# Designing a minibinder for a MarR family regulator

Our target is a MarR family transcriptional regulator from Bacillales. The site is built mostly from loops, where arginines and lysines lie among tryptophans and other nonpolar residues.

Target sequence: MVYQLKLKRIYEPPVREDGKRILVDRLWPRGVKKEQTRLDEWMKEVAPSPELRRWFGHRPDRFEKFRVLYRKELATDPGCRQWVDRICRYLQEDHVTLLYAAKDPIHNHAAVLREWVKNQCLDNP

Starting binder, 94 residues: MSIEEAKKLLAQIAFQVYYHELVGSFPKEYPPVEDLVFDVLDQYSEEELEAIDKIKKEYGVKTTEDLMKLVKSDPELKKLVNIYLSEYFGLSLQ

Backbone model:
Amino acid sequence: MVYQLKLKRIYEPPVREDGKRILVDRLWPRGVKKEQTRLDEWMKEVAPSPELRRWFGHRPDRFEKFRVLYRKELATDPGCRQWVDRICRYLQEDHVTLLYAAKDPIHNHAAVLREWVKNQCLDNP
Amino acid sequence: MSIEEAKKLLAQIAFQVYYHELVGSFPKEYPPVEDLVFDVLDQYSEEELEAIDKIKKEYGVKTTEDLMKLVKSDPELKKLVNIYLSEYFGLSLQ
């Protein structure tokens, strides 16, 4: 409650207020050197399936259906719970910032993941 | 764009495959090369995407397996992939 779950493009400079910095893309972002990112974790397992990502194609007109389909992937993946629980534990100790590479700050998977995780942390205090 | 610059772009895509293979995080079947491009599509300009497509056609790269075979057989591409692995992760191919 005191700490926030945030979103940020990985290309923006790290700041202390980011707290724990977690990359949630499946592939490593172009031009990003690991040593310069202050990355705490690369949680590629929570990213959308390649098939869903290809279908979505960063198209805003597909975002609402993408949101439904991606939430379904998160709900049905047997391993997903452990990753969500890990984020919830981090939020007890500091802010957590989900990092992504996509240019669209609204219509991206990290925004959907943030909403999902927030609901899961509240449902499982 | 020169063929040399297009090879650098192709190597940037290829190192993704080699990184994931080295750490054992790729799924049972490799995705098509197009899926790798789609994941990072908005990180490349149209000129860069056209150059990538042109060099894929020139080298006959349709699948991720084709890309991996090409990198292993082309010393310049292998060198470029190692540069990216080293710069980004401190790793190298054998």

Every structure and every verdict on binding here comes from computation, not measurement. Each mutant is made from the running best, initially the starting binder, and compared with it. Substitutions are always in the binder.

## The central loop and the helices around it

Should we prioritize glutamate in place of Gln43, in the loop after helix 2, when choosing binders to make?

Prediction: No, binding is expected to fall. Gln43 hydrogen-bonds to target Tyr11 and lies against target Arg30, with which it also shares hydrogen bonds involving each residue's backbone. The mutant has no reliable pose. Glutamate keeps the shape but cannot donate a side-chain hydrogen bond, which may explain the loss.

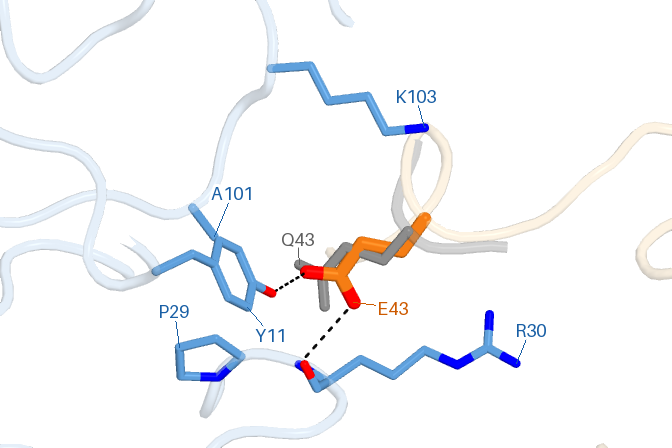
Glutamate (orange) in place of Gln43 (gray), with target residues including Tyr11 and Arg30 in blue. Here and below, any dashes link polar atoms that lie close in one sampled model; a bond that most other predictions lack is treated as absent in the text.

How would phenylalanine in place of Tyr88, on helix 5, change engagement with the target?

Prediction: It weakens the modelled engagement. Tyr88 rests on target Gly31 and Lys33, hydrogen-bonds to the Gly31 backbone, and pairs its own backbone with that of target Lys34. The mutant's placement is uncertain, but only the hydroxyl is removed, suggesting that the ring alone is insufficient.

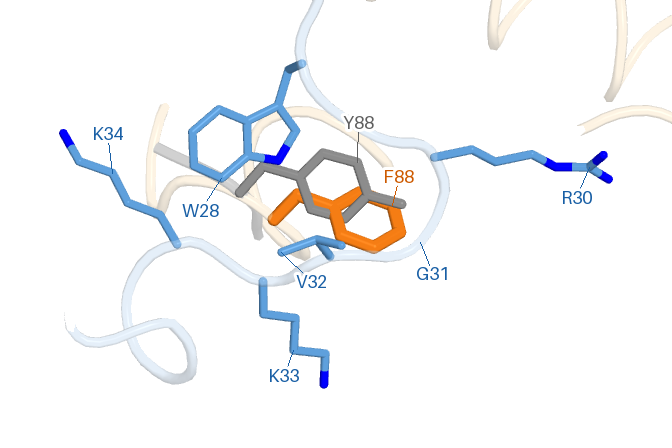
Phenylalanine in place of Tyr88, near target Gly31, Lys33 and Lys34.

Does valine in place of Phe38, on helix 2, undermine what the running best does well?

Prediction: Yes, it undermines predicted binding. Phe38 lies against target Arg54, and an aromatic face suits arginine's flat, charged end. Valine probably offers too little surface, though there is no dependable pose to inspect.

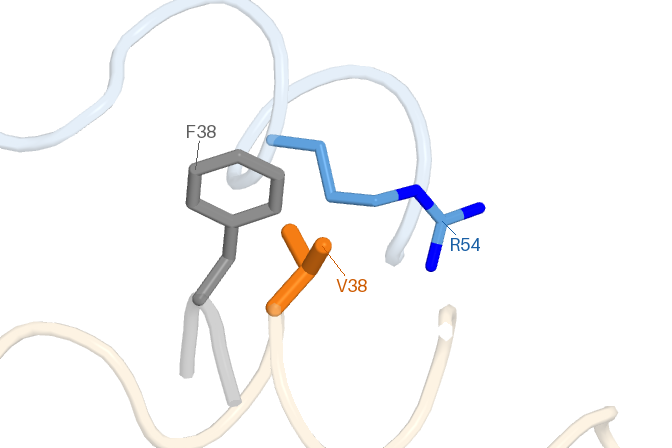
Valine in place of Phe38, beside target Arg54.

Should aspartate in place of Glu48, on helix 3, be a priority?

Prediction: No, computed binding drops. Glu48 forms a salt bridge with target Arg30. The new contacts are unresolved, but aspartate carries the same charge on a shorter arm, so reach may matter.

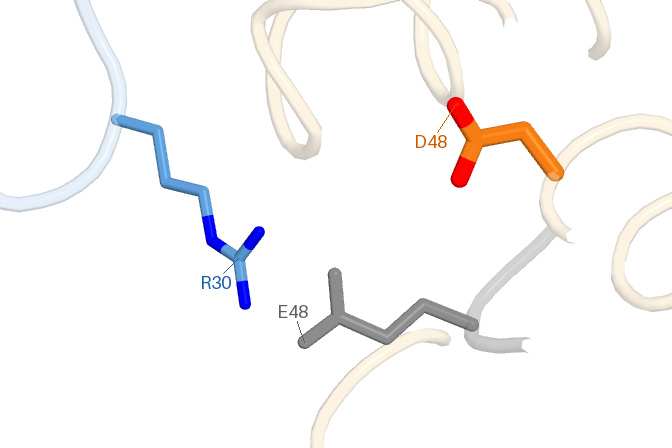
Aspartate in place of Glu48, overlaid on the earlier pose beside target Arg30.

What happens to engagement with leucine in place of Gln16, on helix 1, and aspartate in place of Phe38?

Prediction: Modelled engagement weakens, and no clear pose emerges. Gln16 touches target Leu27 and Trp28 and hydrogen-bonds to the Trp28 backbone, which leucine's side chain cannot do. Aspartate offers target Arg54 an opposite charge but removes the ring. Either substitution could be responsible.

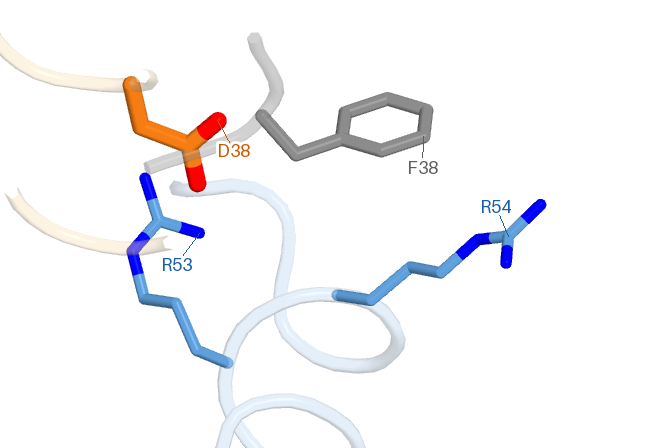
Aspartate in place of Phe38, overlaid on the earlier pose near target Arg53 and Arg54.

Does threonine in place of Gln16, on its own, undermine the running best?

Prediction: Yes, expected binding suffers. The mutant cannot be placed with confidence. Threonine is polar but may be too short to reach the backbone of target Trp28; like leucine, it could forfeit glutamine's hydrogen bond.

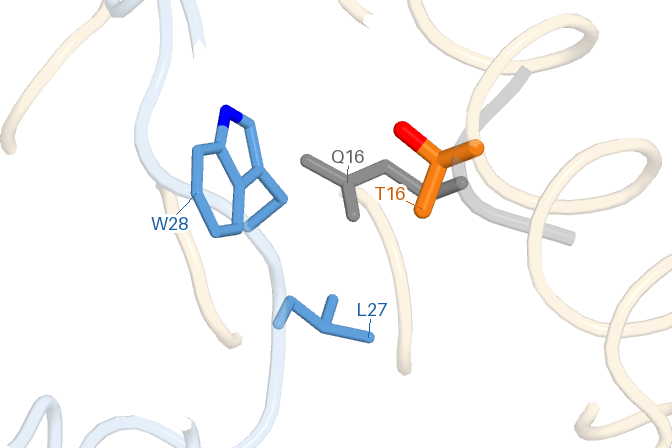
Threonine in place of Gln16, near target Leu27 and Trp28.

Would you prioritize phenylalanine in place of Glu87, on helix 5?

Prediction: Pass it over, as predicted binding falls. Glu87 only grazes target Lys33, and the mutant's pose is uncertain, so contacts explain little. Losing a negative charge near a basic surface may contribute.

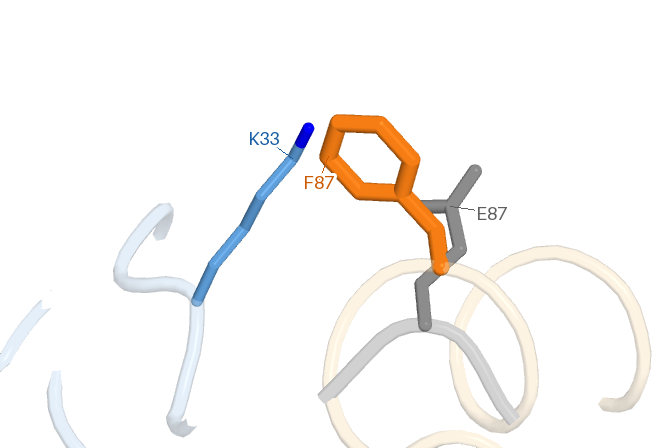
Phenylalanine in place of Glu87, beside target Lys33.

How would phenylalanine in place of Gln43 affect engagement?

Prediction: Computed engagement weakens, with no trustworthy pose. The ring cannot reproduce glutamine's side-chain hydrogen bonds to target Tyr11 and the Arg30 backbone. Together with the glutamate result, this suggests a spot suited to a neutral amide.

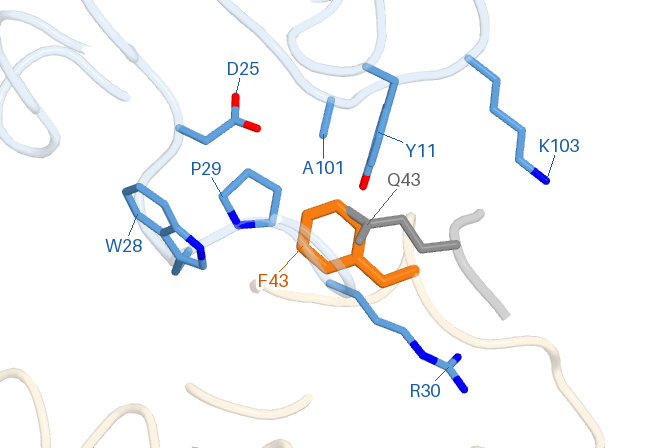
Phenylalanine in place of Gln43, near target Tyr11, Trp28 and Arg30.

Do glutamate in place of loop residue Asp42 and methionine in place of Tyr88 undermine the running best?

Prediction: Yes, the pair lowers predicted binding. Asp42 lies against target Lys103, with hydrogen bonds involving both backbones, and a longer side chain might disturb that fit. Methionine removes the ring and hydroxyl beside target Gly31. The pose is unresolved, and we cannot separate these effects.

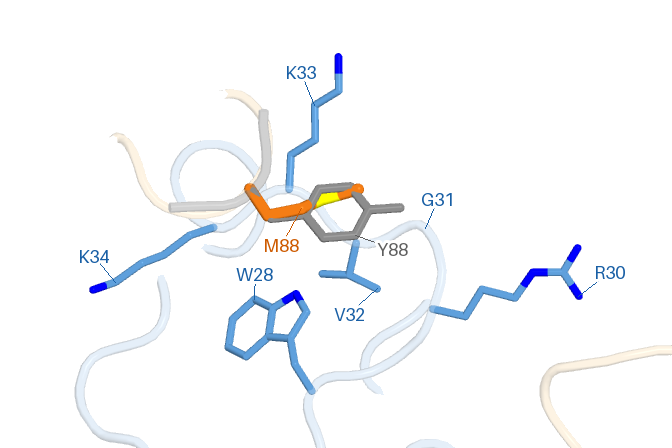
Methionine in place of Tyr88, near target Gly31, Lys33 and Lys34.

## Helices 1 and 2 and the outer loops

Should we prioritize methionine in place of Phe15, on helix 1?

Prediction: Yes, predicted binding rises sharply, and this mutant becomes the running best. Phe15 only brushes target Trp28, and methionine makes no lasting target contact. Nearby, however, binder Tyr19 and His20 settle against Trp28, and His20 hydrogen-bonds to its backbone. Binder Gln16 loses its packing against target Leu27 and Trp28, and His20 leaves target Trp42. Perhaps a slimmer, flexible side chain lets the helix sit more favorably.

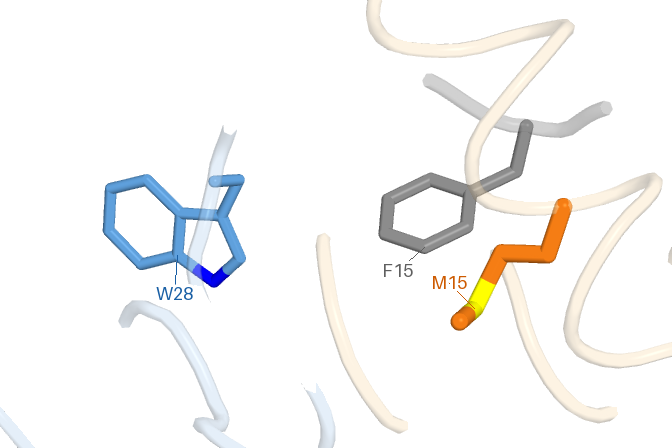
Methionine in place of Phe15, near target Trp28.

How would alanine in place of Leu9, on helix 1, and tryptophan in place of loop residue Ser25 change engagement?

Prediction: Modelled engagement weakens greatly. Leu9 scarcely meets target Arg30, while Ser25 and target Arg26 share hydrogen bonds involving their backbones. No reliable pose results. Tryptophan might crowd the loop, or alanine might leave the helix less well supported.

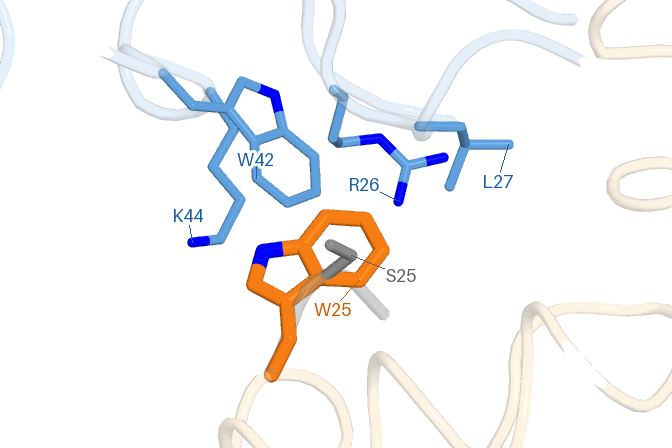
Tryptophan in place of Ser25, overlaid on the earlier pose near target Arg26, Trp42 and Lys44.

Do isoleucine in place of Phe38 and aspartate in place of Glu48 undermine the running best?

Prediction: Yes, expected binding falls steeply. The new contacts are uncertain, but the ring against target Arg54 is gone and the acid facing target Arg30 is shorter. This agrees with earlier losses at both positions, without revealing each one's share.

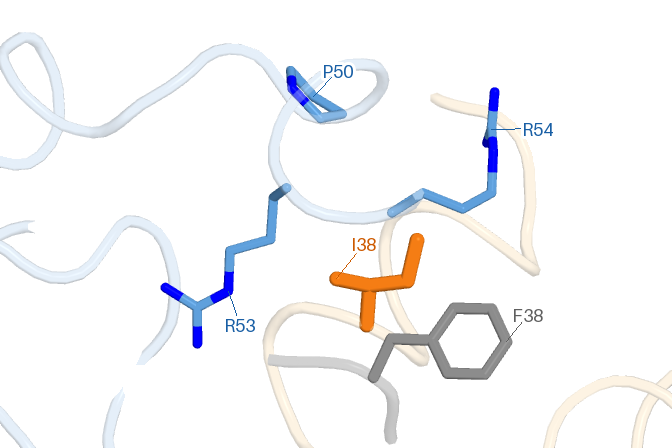
Isoleucine in place of Phe38, near target Pro50, Arg53 and Arg54.

Does a mutant with glutamate in place of Pro32 and valine in place of Ser92, both in loops, deserve priority?

Prediction: Yes, computed binding rises, and both substitutions join Met15 in the running best. Neither position touches the target consistently, before or after. Elsewhere, binder His20, Glu29 and Tyr30 gain packing against target Trp42, Pro50 and Leu27, respectively. Binder Tyr19 and Val23 lose theirs against target Trp28 and Trp42, and binder Ser25 loses its backbone hydrogen bond to target Arg26. Removing proline may let its loop resettle, but neither substitution can be credited alone.

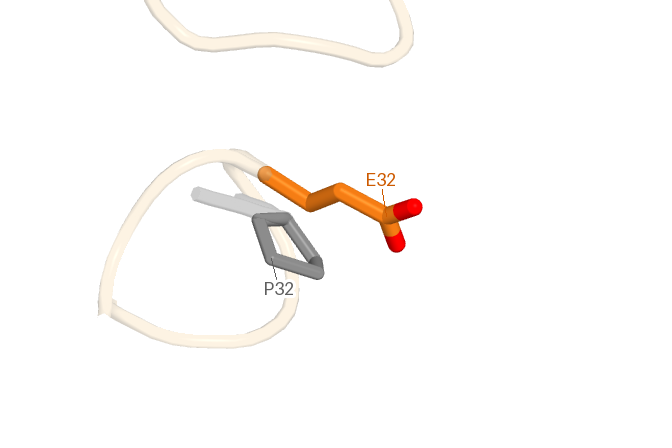
Glutamate in place of Pro32, with no target residue close enough to draw.

How does engagement respond to asparagine in place of Asp35, on helix 2, and glutamine in place of Tyr88?

Prediction: It is expected to weaken markedly. Asp35's salt bridge with target Arg54 gives way to a glancing contact. Gln88 keeps the backbone pairing with target Lys34 and the packing against target Val32, and adds hydrogen bonds to the backbones of target Pro29 and Val32. It no longer rests on target Gly31 and Lys33.

Among other changes, binder Asp39 gains a salt bridge with Arg54, while binder Gln16 loses its hydrogen bond to target Trp28. The new polar contacts apparently fail to repay the losses, although either substitution could dominate.

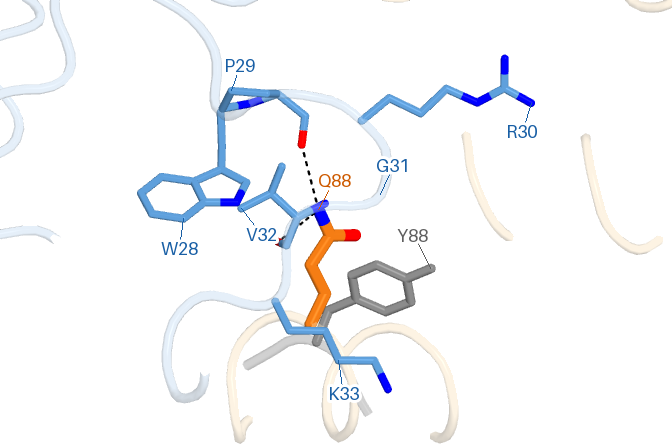
Glutamine in place of Tyr88, near target Pro29, Gly31, Val32 and Lys33.

## The face of helix 1 and the central loop

Does phenylalanine in place of Tyr19, on helix 1, undermine the running best?

Prediction: No, it keeps pace in predicted binding, and the running best retains tyrosine. Both rings lie against target Trp42. Phenylalanine also reaches target Trp28, and the backbone of binder Asp39 gains a hydrogen bond to target His58, without clear benefit. This hydroxyl appears dispensable, unlike that of binder Tyr88.

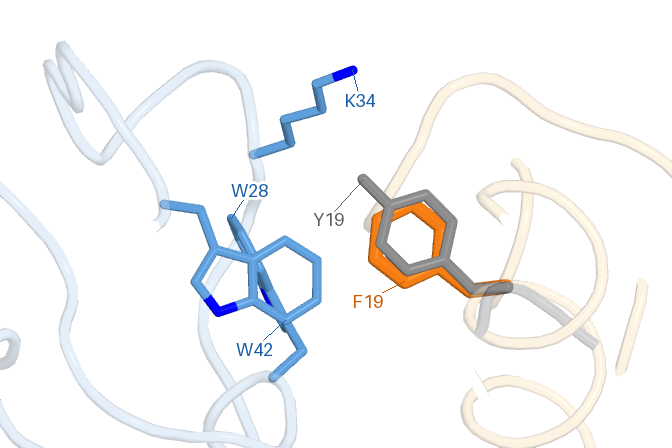
Phenylalanine in place of Tyr19, near target Trp28, Lys34 and Trp42.

Should we prioritize glutamate in place of Gln12, on helix 1?

Prediction: Yes, expected binding rises, and Glu12 enters the running best. Gln12 only skims target Arg30 in the preceding design, whereas glutamate lies against it and forms a salt bridge. Binder Tyr88 also gains packing against target Trp28 and Arg30 and a hydrogen bond to the Gly31 backbone, while leaving target Val32. Binder Glu87 loses its packing and salt bridge with target Lys33. Charge pairing with Arg30 plausibly drives the gain, though the same substitution at position 43 shows that placement matters.

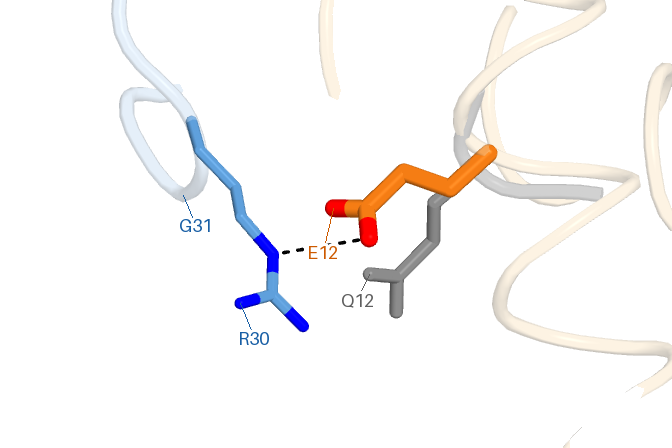
Glutamate in place of Gln12, near target Arg30 and Gly31.

How would asparagine in place of Asp42 change engagement?

Prediction: Modelled engagement becomes far weaker. Asp42 rests on target His58 and hydrogen-bonds with target Lys103. Asparagine loses those bonds and hardly reaches His58. The binder shifts, and Glu12 loses its packing against target Arg30, while binder His20 loses its hydrogen bond to target Trp28 and its contact with target Trp42. New links from binder Gln43 and Glu87 to target Trp28 and Lys33 do not compensate. Since the side chains are similar in size, aspartate's charge may help position the loop.

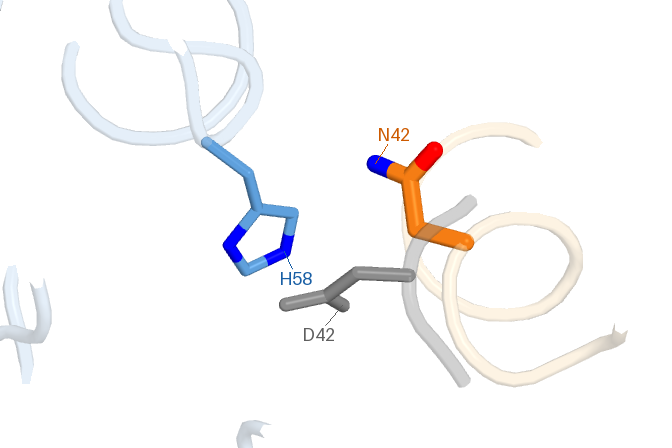
Asparagine in place of Asp42, near target His58, with the old binder overlaid on the new pose.

## The interface as a whole

The best design overall has glutamate in place of Gln12, methionine in place of Phe15, glutamate in place of Pro32 and valine in place of Ser92. It is predicted to bind far better than the start, with a confidently modelled interface.

Final sequence: MSIEEAKKLLAEIAMQVYYHELVGSFPKEYPEVEDLVFDVLDQYSEEELEAIDKIKKEYGVKTTEDLMKLVKSDPELKKLVNIYLSEYFGLVLQ

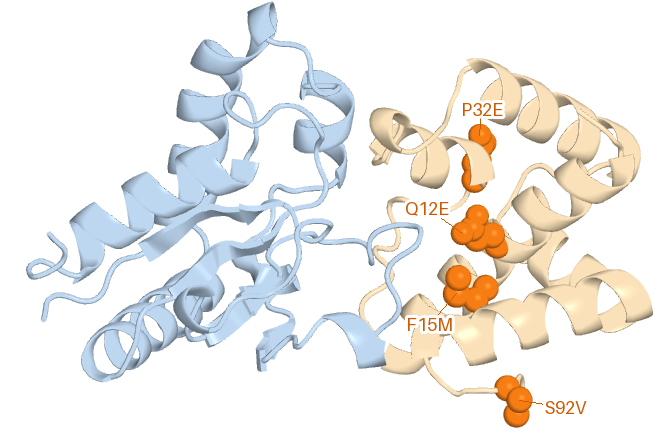
The final complex, with the target pale blue, the binder pale orange and the substituted side chains as orange spheres.

What does this target want from a binder? The predictions favor surrounding target Arg30 with glutamates at binder positions 12 and 48 and glutamine at 43. They favor aspartate at 42 beside target His58 and Lys103, phenylalanine at 38 against target Arg54, and tyrosine at 88 beside target Gly31.

On helix 1, the favored arrangement has Gln16 and His20 hydrogen-bonding to the backbone of target Trp28, tyrosine or phenylalanine at 19 against target Trp42, and methionine at 15, which seems to help indirectly. Binder Glu32 and Val92 are supported only as a pair.

The predictions argue against shortening binder Glu48 or Gln16, neutralizing Asp42, putting an acid or a ring at 43, trading Glu87 for phenylalanine, and removing the ring at 38 or the hydroxyl at 88. At these positions, even a modest change in reach, charge or hydrogen bonding can cost predicted binding.